The target was a bacterial translation elongation factor EFTu-like domain-containing protein.

Target sequence: MIGMLDAIEKEVILGKALVQDIFKVSKVGTIAGCRVTDGLIRRQAKARLIRDAVVVWEGDISSLKRFKEDAAEVRLGFECGISLANFNDLKVGDEIEAFVIERTAATEL

Starting minibinder sequence: GPSDRRLSEAERAGARRHFELALEAQRGNPDRYRRVRAIIAEGRRISSVAPMIEIFDRLLDVPAEDPDMELMMRLGRFKRRLVEALAAQ

Modelled complex:
Amino acid sequence: MIGMLDAIEKEVILGKALVQDIFKVSKVGTIAGCRVTDGLIRRQAKARLIRDAVVVWEGDISSLKRFKEDAAEVRLGFECGISLANFNDLKVGDEIEAFVIERTAATEL
Amino acid sequence: GPSDRRLSEAERAGARRHFELALEAQRGNPDRYRRVRAIIAEGRRISSVAPMIEIFDRLLDVPAEDPDMELMMRLGRFKRRLVEALAAQ
């Protein structure tokens, strides 16, 4: 049997950002002031929040900003503002790990 | 860890400069501008590091409507320098 029922999902890690500050923004909630510590953060990526080596949340990035402007991506060594969809329990010292999911069909011969 | 210590002159001067940035970050919202001015008035009377860190926490907690992330990150960096300075002694 060959078909999409055997699809394989693979996470591709894009990068990490360290939360250095917490800001409040009207209508958005909490935004994390971050520095990208590995790879890059892409606005359209998924994110997980890591606290004390434990994943405490996973979901979508709701905004990614540099200075006053929205950014499509932010690379290693740069600072950015990140907000997470429906999640405001961010703390200084948290890490945000950005990833994408790639789907491929598996075929049994 | 350390309980507290007096602010150095450099730290006081830095705090005053960053108070001005905090006001600028709120220039488009009169109610929030007034809230920030009130917090700064308290901050100008602070002579030690730990309460000054608390002042900056309060400044960063005032909601922004259209934040300038560069200004906000500068305020955060100054606070982190105070935290690091207190921890180093």
């Amino acid at each position: 049997m060959i078909g999409m029922l055997d699809a394989i999902e693979k996470e591709v890690i894009l990068g990490k950002a360290l939360v250095q500050d917490i800001f409040k923004v009207s209508k958005v909630g909490t935004i994390a002031g971050c520095r990208v510590t590995d790879g890059l953060i892409r606005r359209q990526a998924k994110a997980r929040l890591i606290r004390d080596a434990v994943v405490v949340w996973e979901g979508d990035i709701s905004s990614l900003k540099r200075f006053k402007e929205d950014a499509a991506e932010v690379r290693l060594g740069f600072e950015c503002g990140i907000s997470l969809a429906n999640f405001n329990d961010l703390k200084v010292g948290d890490e945000i790990e950005a990833f994408v999911i790639e789907r491929t069909a598996a075929t049994e011969l | 860890g350390p309980s507290d210590r007096r602010l150095s002159e450099a730290e006081r001067a830095g705090a005053r400069r960053h108070f001005e940035l905090a006001l600028e970050a709120q220039r488009g919202n009169p109610d929030r501008y007034r809230r920030v001015r009130a917090i700064i008035a308290e901050g100008r009377r602070i002579s030690s590091v730990a309460p000054m860190i608390e002042i900056f926490d309060r400044l960063l907690d005032v909601p922004a409507e259209d934040p300038d992330m560069e200004l906000m990150m500068r305020l955060g960096r100054f606070k982190r320098r105070l935290v690091e300075a207190l921890a180093a002694q």

All structures, and all judgments of whether binding rose, fell or held, were computed rather than measured.

## Design 1

The binder received Pro63Lys in helix 3, Asp68Gly in the following loop and Glu70Lys in helix 4, replacing residues that lay against target Lys24, Lys68 and Phe67, respectively. Compared with the starting design, it showed a large predicted loss of affinity. No reliable pose emerged. Trading two acids for two lysines may have suited this lysine-rich surface poorly.

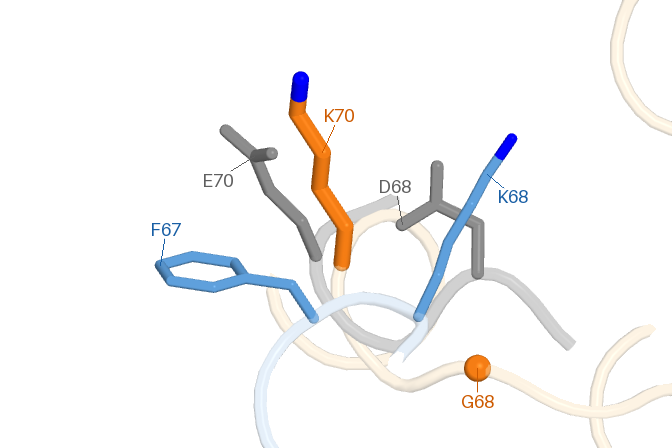
Asp68Gly and Glu70Lys overlaid on the earlier pose near target Phe67 and Lys68, with old side chains gray, new ones orange and target residues blue. In every panel, a dashed line is a polar contact in that particular model; some don't hold up in repeat predictions, and the text doesn't count them.

## Design 2

Glu70Asp shortened the acid resting on target Phe67. The modelled association seemed to hold, and the starting design remained the running best. Aspartate kept both the contact and the charge, suggesting that glutamate's extra length was dispensable.

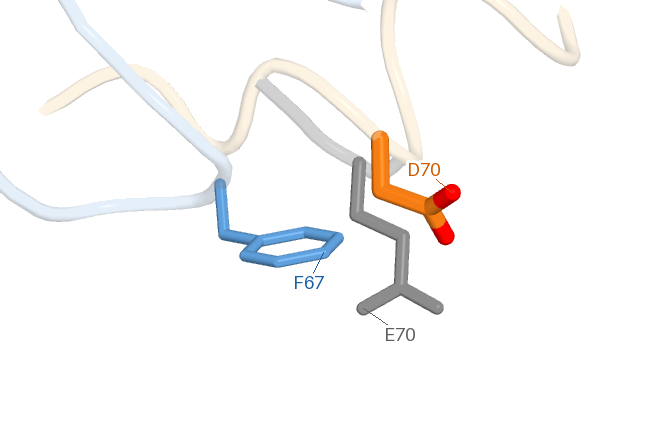
Glu70Asp beside target Phe67.

## Design 3

Asp68Glu lengthened the loop residue touching target Lys68. The computed verdict was inconsequential, and the substitution was dropped. Glutamate found no steady partner, but binder Asp66 gained a salt bridge to target Lys65, perhaps offsetting the packing lost nearby.

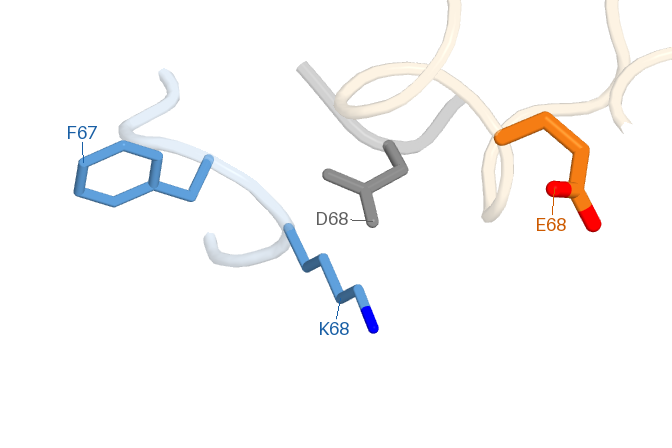
Asp68Glu with target Phe67 and Lys68.

## Design 4

Leu60Trp altered a helix 3 contact with target Phe23. Met69Thr replaced a helix 4 residue that packed against target Phe23, Ile31 and Phe67 and shared a backbone hydrogen bond with Phe67. The binder was predicted to hold on more loosely than the running best, and its placement became uncertain. Threonine may have underfilled the hydrophobic patch, or tryptophan crowded it.

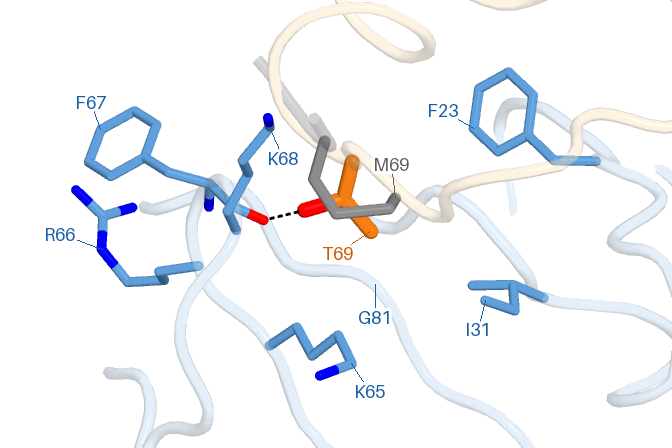
Met69Thr among target residues including Phe23, Ile31 and Phe67.

## Design 5

Arg27Asn removed a loop charge near target Lys68, and Glu70Leu changed the contact with target Phe67. Arg80Glu replaced a helix 4 arginine that hydrogen-bonded to target Gln20 and paired with Asp21. The predictions marked the combination as a major setback, with no dependable pose. Placing an acid opposite Asp21 was a plausible cause, although it was not tested alone.

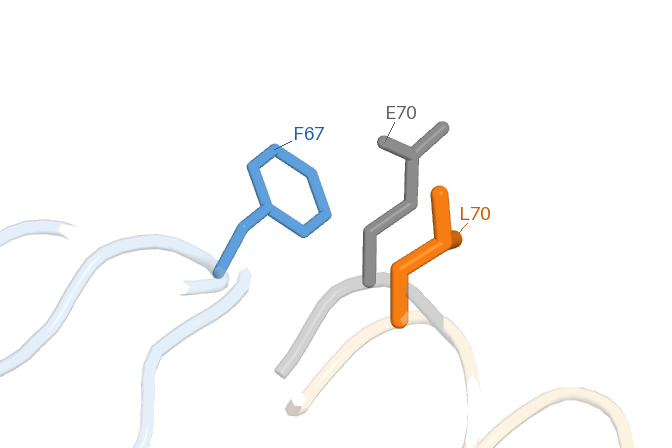
Glu70Leu beside target Phe67.

## Design 6

Val62Asn and Ala64Gly changed helix 3, where valine grazed target Lys24 and alanine made backbone hydrogen bonds to target Lys24 and Ser26. Predicted affinity was essentially unchanged, and neither substitution was kept. Asparagine made no lasting contact, while glycine only brushed target Val25. A new salt bridge from binder Asp66 to target Lys65 may have compensated for the lost bonds.

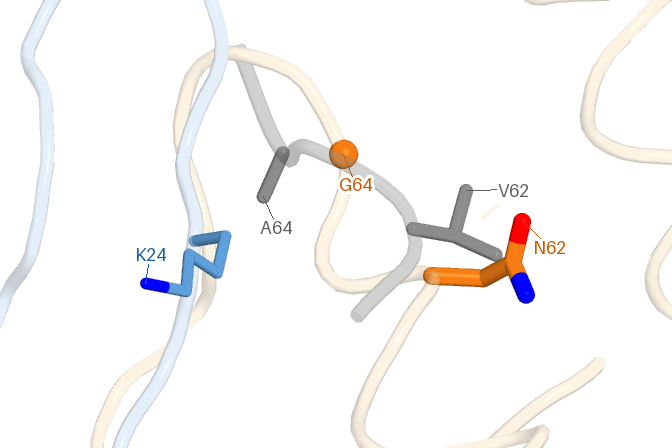
Val62Asn and Ala64Gly near target Lys24.

## Design 7

Arg32Lys replaced the helix 2 residue that hydrogen-bonded to target Ser26. The computed association appeared to hold, leaving the running best in place. Lysine made no stable contact, so that bond probably contributed little.

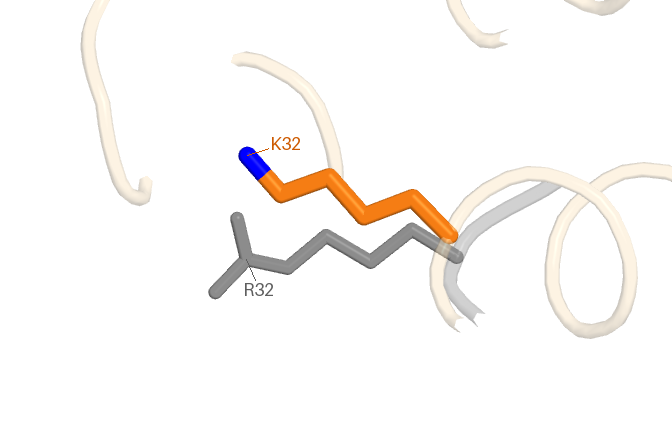
Arg32Lys, with the old binder overlaid on the new pose and no target residue close enough to draw.

## Design 8

Arg80Lys kept the positive charge facing target Gln20 and Asp21. The substitution was predicted to be detrimental, and no trustworthy pose was obtained. Charge alone was apparently insufficient: arginine's longer reach and flat guanidinium group can support several hydrogen bonds at once, in a geometry lysine cannot reproduce.

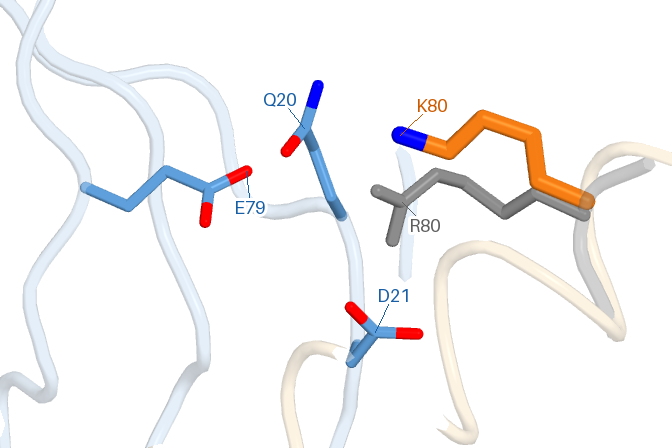
Arg80Lys overlaid on the earlier pose, with target Gln20, Asp21 and Glu79.

## Design 9

Pro63Val replaced the helix 3 proline lying against target Lys24. This binder was predicted to grip more tightly and became the running best. Valine itself had no steady partner, and several polar bonds to target Lys24 and Ser26 disappeared, but binder Met69 reached target Gly81 and binder Met73 reached target Cys34. The benefit was probably indirect, perhaps because removing proline let the helix settle differently.

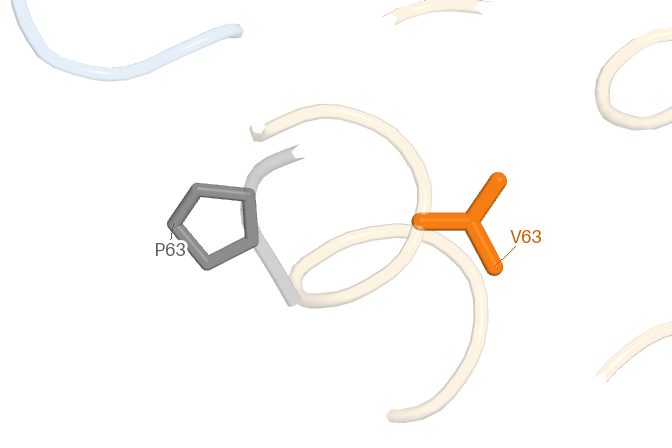
Pro63Val, with the old binder overlaid on the new pose and no target residue within drawing range.

## Design 10

With Val63 retained, Asp68Gln and Glu70Tyr replaced the acids that had met target Lys68 and Phe67. The pair was a severe predicted setback and yielded no credible pose. Losing negative charge near the target's basic loop could have been responsible, as could tyrosine's bulk.

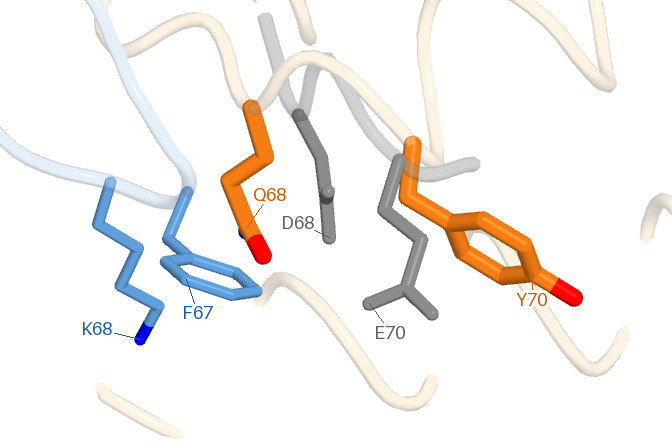
Asp68Gln and Glu70Tyr near target Phe67 and Lys68.

## Design 11

Met69Leu changed the residue now nestled among target Phe23, Ile31, Lys65, Phe67 and Gly81, while Arg80Asn removed the salt bridge to target Asp21. Predicted affinity fell far below that of the running best, and the pose was unresolved. Losing the arginine had been costly on its own, so the contribution of leucine could not be judged.

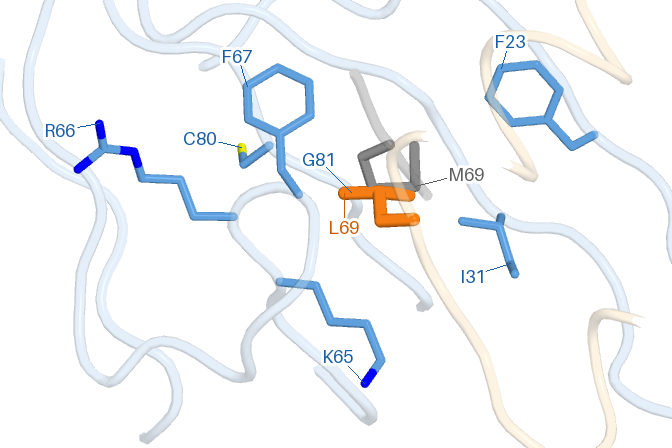
Met69Leu among target residues including Phe23, Ile31, Phe67 and Gly81.

## Design 12

Arg37Ala altered a helix 2 position with no steady contact, and Ala64Gly one that skimmed target Val25. Met73Leu replaced a helix 4 residue lying across target Gln20, Phe23, Gly33, Cys34 and Glu79. The modelled association improved greatly, and all three substitutions were carried forward.

Leucine retained target Phe23, Gly33 and Glu79, glycine lightly touched target Val25, Val28 and Ile31, and binder Asp61 gained hydrogen bonds to target Ser26. Ala37 made no steady contact. A less flexible side chain at 73 or a closer approach at 64 may have helped, but neither was isolated.

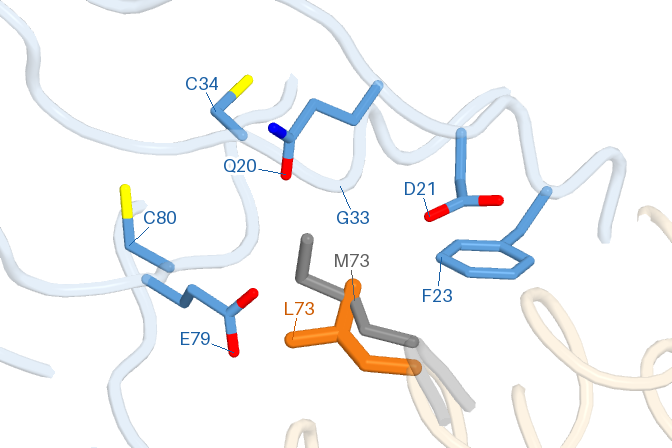
Met73Leu among target residues including Phe23, Gly33, Cys34 and Glu79.

## Design 13

Leu73Ile moved the branch point of the side chain covering target Phe23, Gly33 and Glu79. The computed effect was negligible, and leucine stayed. Isoleucine kept only the Phe23 contact, while binder Arg77 gained a salt bridge to target Asp21. The site seemed to accept either shape at this hydrophobic volume.

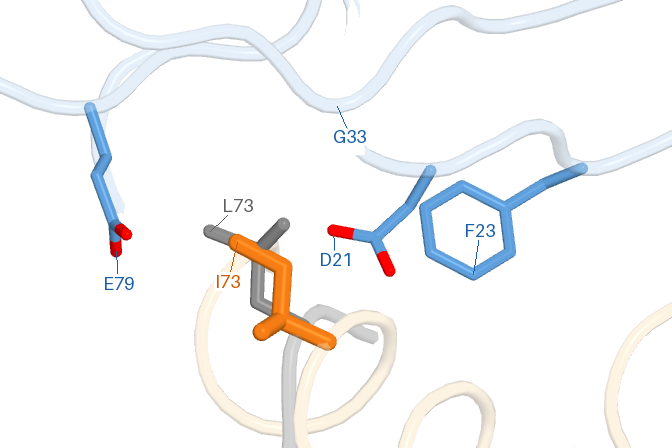
Leu73Ile with target Asp21, Phe23, Gly33 and Glu79.

## Design 14

Asp61Ala removed the helix 3 side chain bonded to target Ser26, and Met69Leu again changed the residue between target Phe23, Ile31 and Phe67. The binder was expected to hold on far more loosely than the running best and could not be placed reliably. Branched leucine may fit poorly where slender methionine did, although the lost hydrogen bonds could equally explain the result.

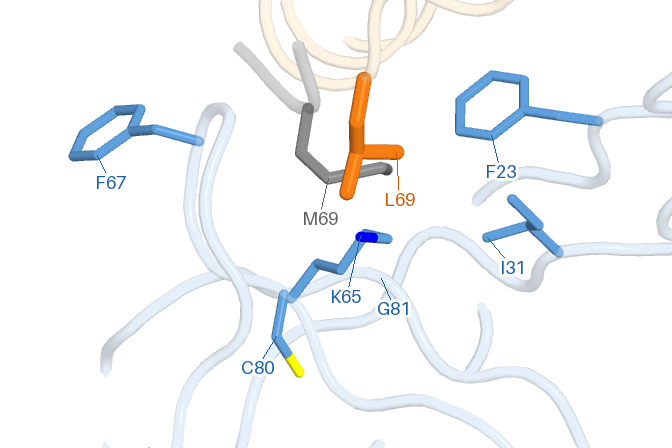
Met69Leu surrounded by target residues including Phe23, Ile31, Lys65 and Phe67.

## Design 15

Leu60Trp enlarged the residue on target Phe23, and Glu70Phe replaced an acid that by now only grazed target Phe67. Together they were predicted to be a large setback, with no convincing pose. Both substitutions offered aromatic rings to aromatic partners, but excess bulk or the lost charge may have outweighed any stacking.

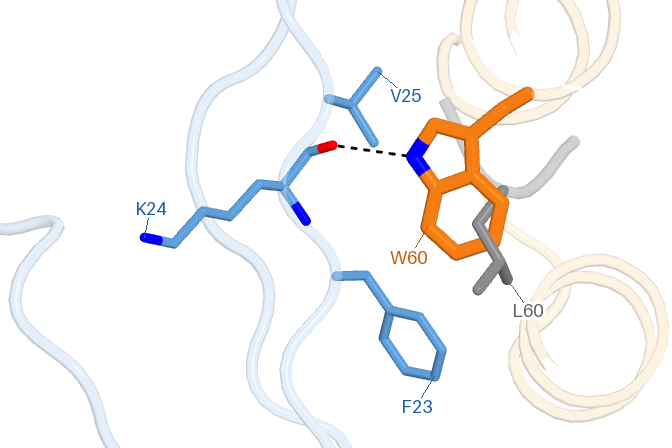
Leu60Trp near target Phe23, Lys24 and Val25.

## Design 16

Pro67Gln changed a loop residue resting against target Lys65. The variant showed no appreciable change in predicted affinity and was set aside. Glutamine kept that contact and extended to target Val28 and Ile31, but a polar amide probably gained little from these hydrophobic neighbors.

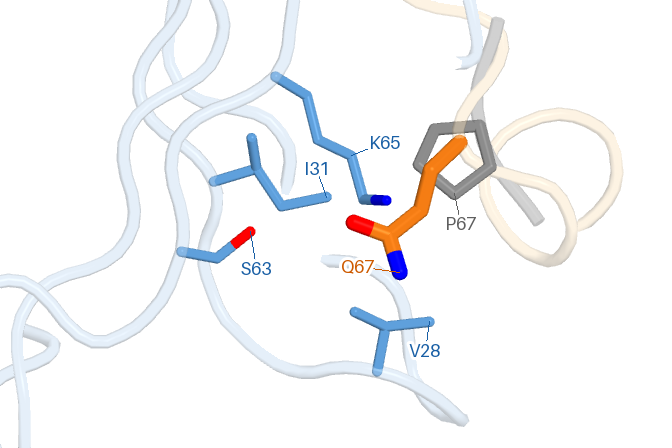
Pro67Gln with target Val28, Ile31, Ser63 and Lys65.

## Design 17

His18Ser altered a helix 1 position without a steady target contact, and Leu60Phe changed the residue on target Phe23. The modelled association improved, making this the running best. Ser18 remained uninvolved, Phe60 lay against Phe23, and binder Met69 and Glu70 newly engaged target Arg66. Phenylalanine may have supplied aromatic packing without tryptophan's bulk, though a contribution from serine could not be excluded.

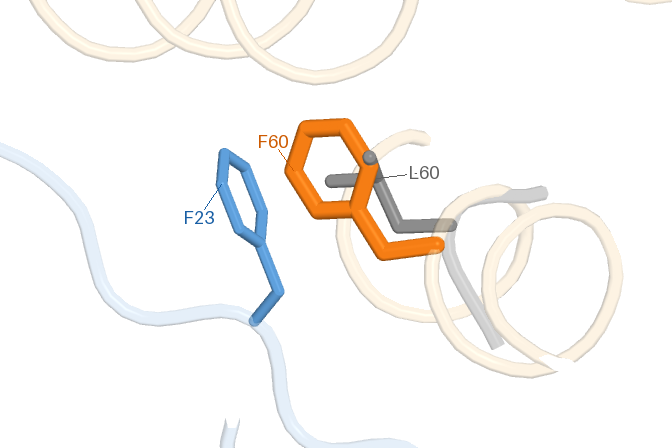
Leu60Phe beside target Phe23.

## Design 18

Leu73Ala truncated the side chain that now covered target Gly33, Glu79 and Cys80. The computed verdict was strongly detrimental, and the substitution was rejected. Alanine made only glancing contact with target Asp21, Phe23 and Glu79, and the binder's contacts with target Arg66 vanished. Because glycine has no side chain, the target probably presents a hollow at Gly33 that methionine, leucine or isoleucine could shield but alanine could not.

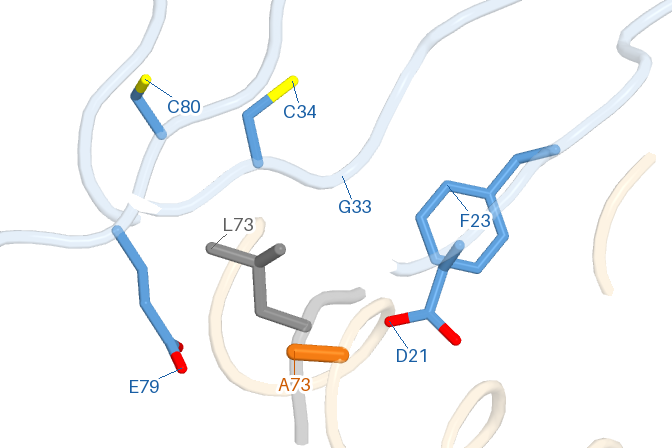
Leu73Ala among target residues including Phe23, Gly33, Glu79 and Cys80.

## The final design and the target's preferences

Design 17 was the best overall, carrying His18Ser, Arg37Ala, Leu60Phe, Pro63Val, Ala64Gly and Met73Leu. It had a confidently modelled interface and was predicted to bind far better than the starting design.

Final sequence: GPSDRRLSEAERAGARRSFELALEAQRGNPDRYRRVAAIIAEGRRISSVAPMIEIFDRLFDVVGEDPDMELMLRLGRFKRRLVEALAAQ

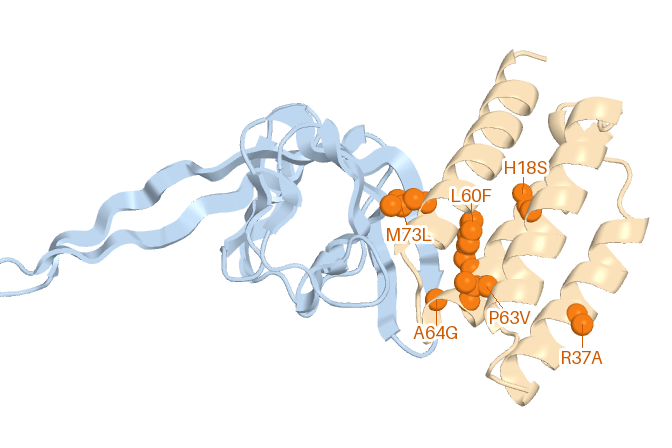
The final complex, with the target pale blue, the binder pale orange and side chains that differ from the start shown as orange spheres.

The predictions favored hydrophobic coverage of the target's strands around Phe23, Ile31 and Gly33, supplied by binder Phe60, Met69, Met72 and Leu73. Position 73 needed a side chain as substantial as leucine or isoleucine. Phenylalanine at 60 and methionine at 69 were the best-supported choices; tryptophan at 60 and leucine or threonine at 69 appeared only in weaker designs, though always alongside other substitutions.

Around this core, the predictions favored arginine at binder position 80, facing target Gln20 and Asp21, where even lysine fell short. Binder Arg77 paired with target Glu79, and binder Asp61 with target Ser26. Either acid served at binder positions 68 and 70, near the target's basic loop, whereas every combination that removed the acid at 70 fared much worse. Valine was preferred to proline at 63, and positions 32 and 67 tolerated the changes tried. On this computed evidence, a binder should avoid a small residue at 73, loss of Arg80, and basic or large hydrophobic replacements for the acid at 70.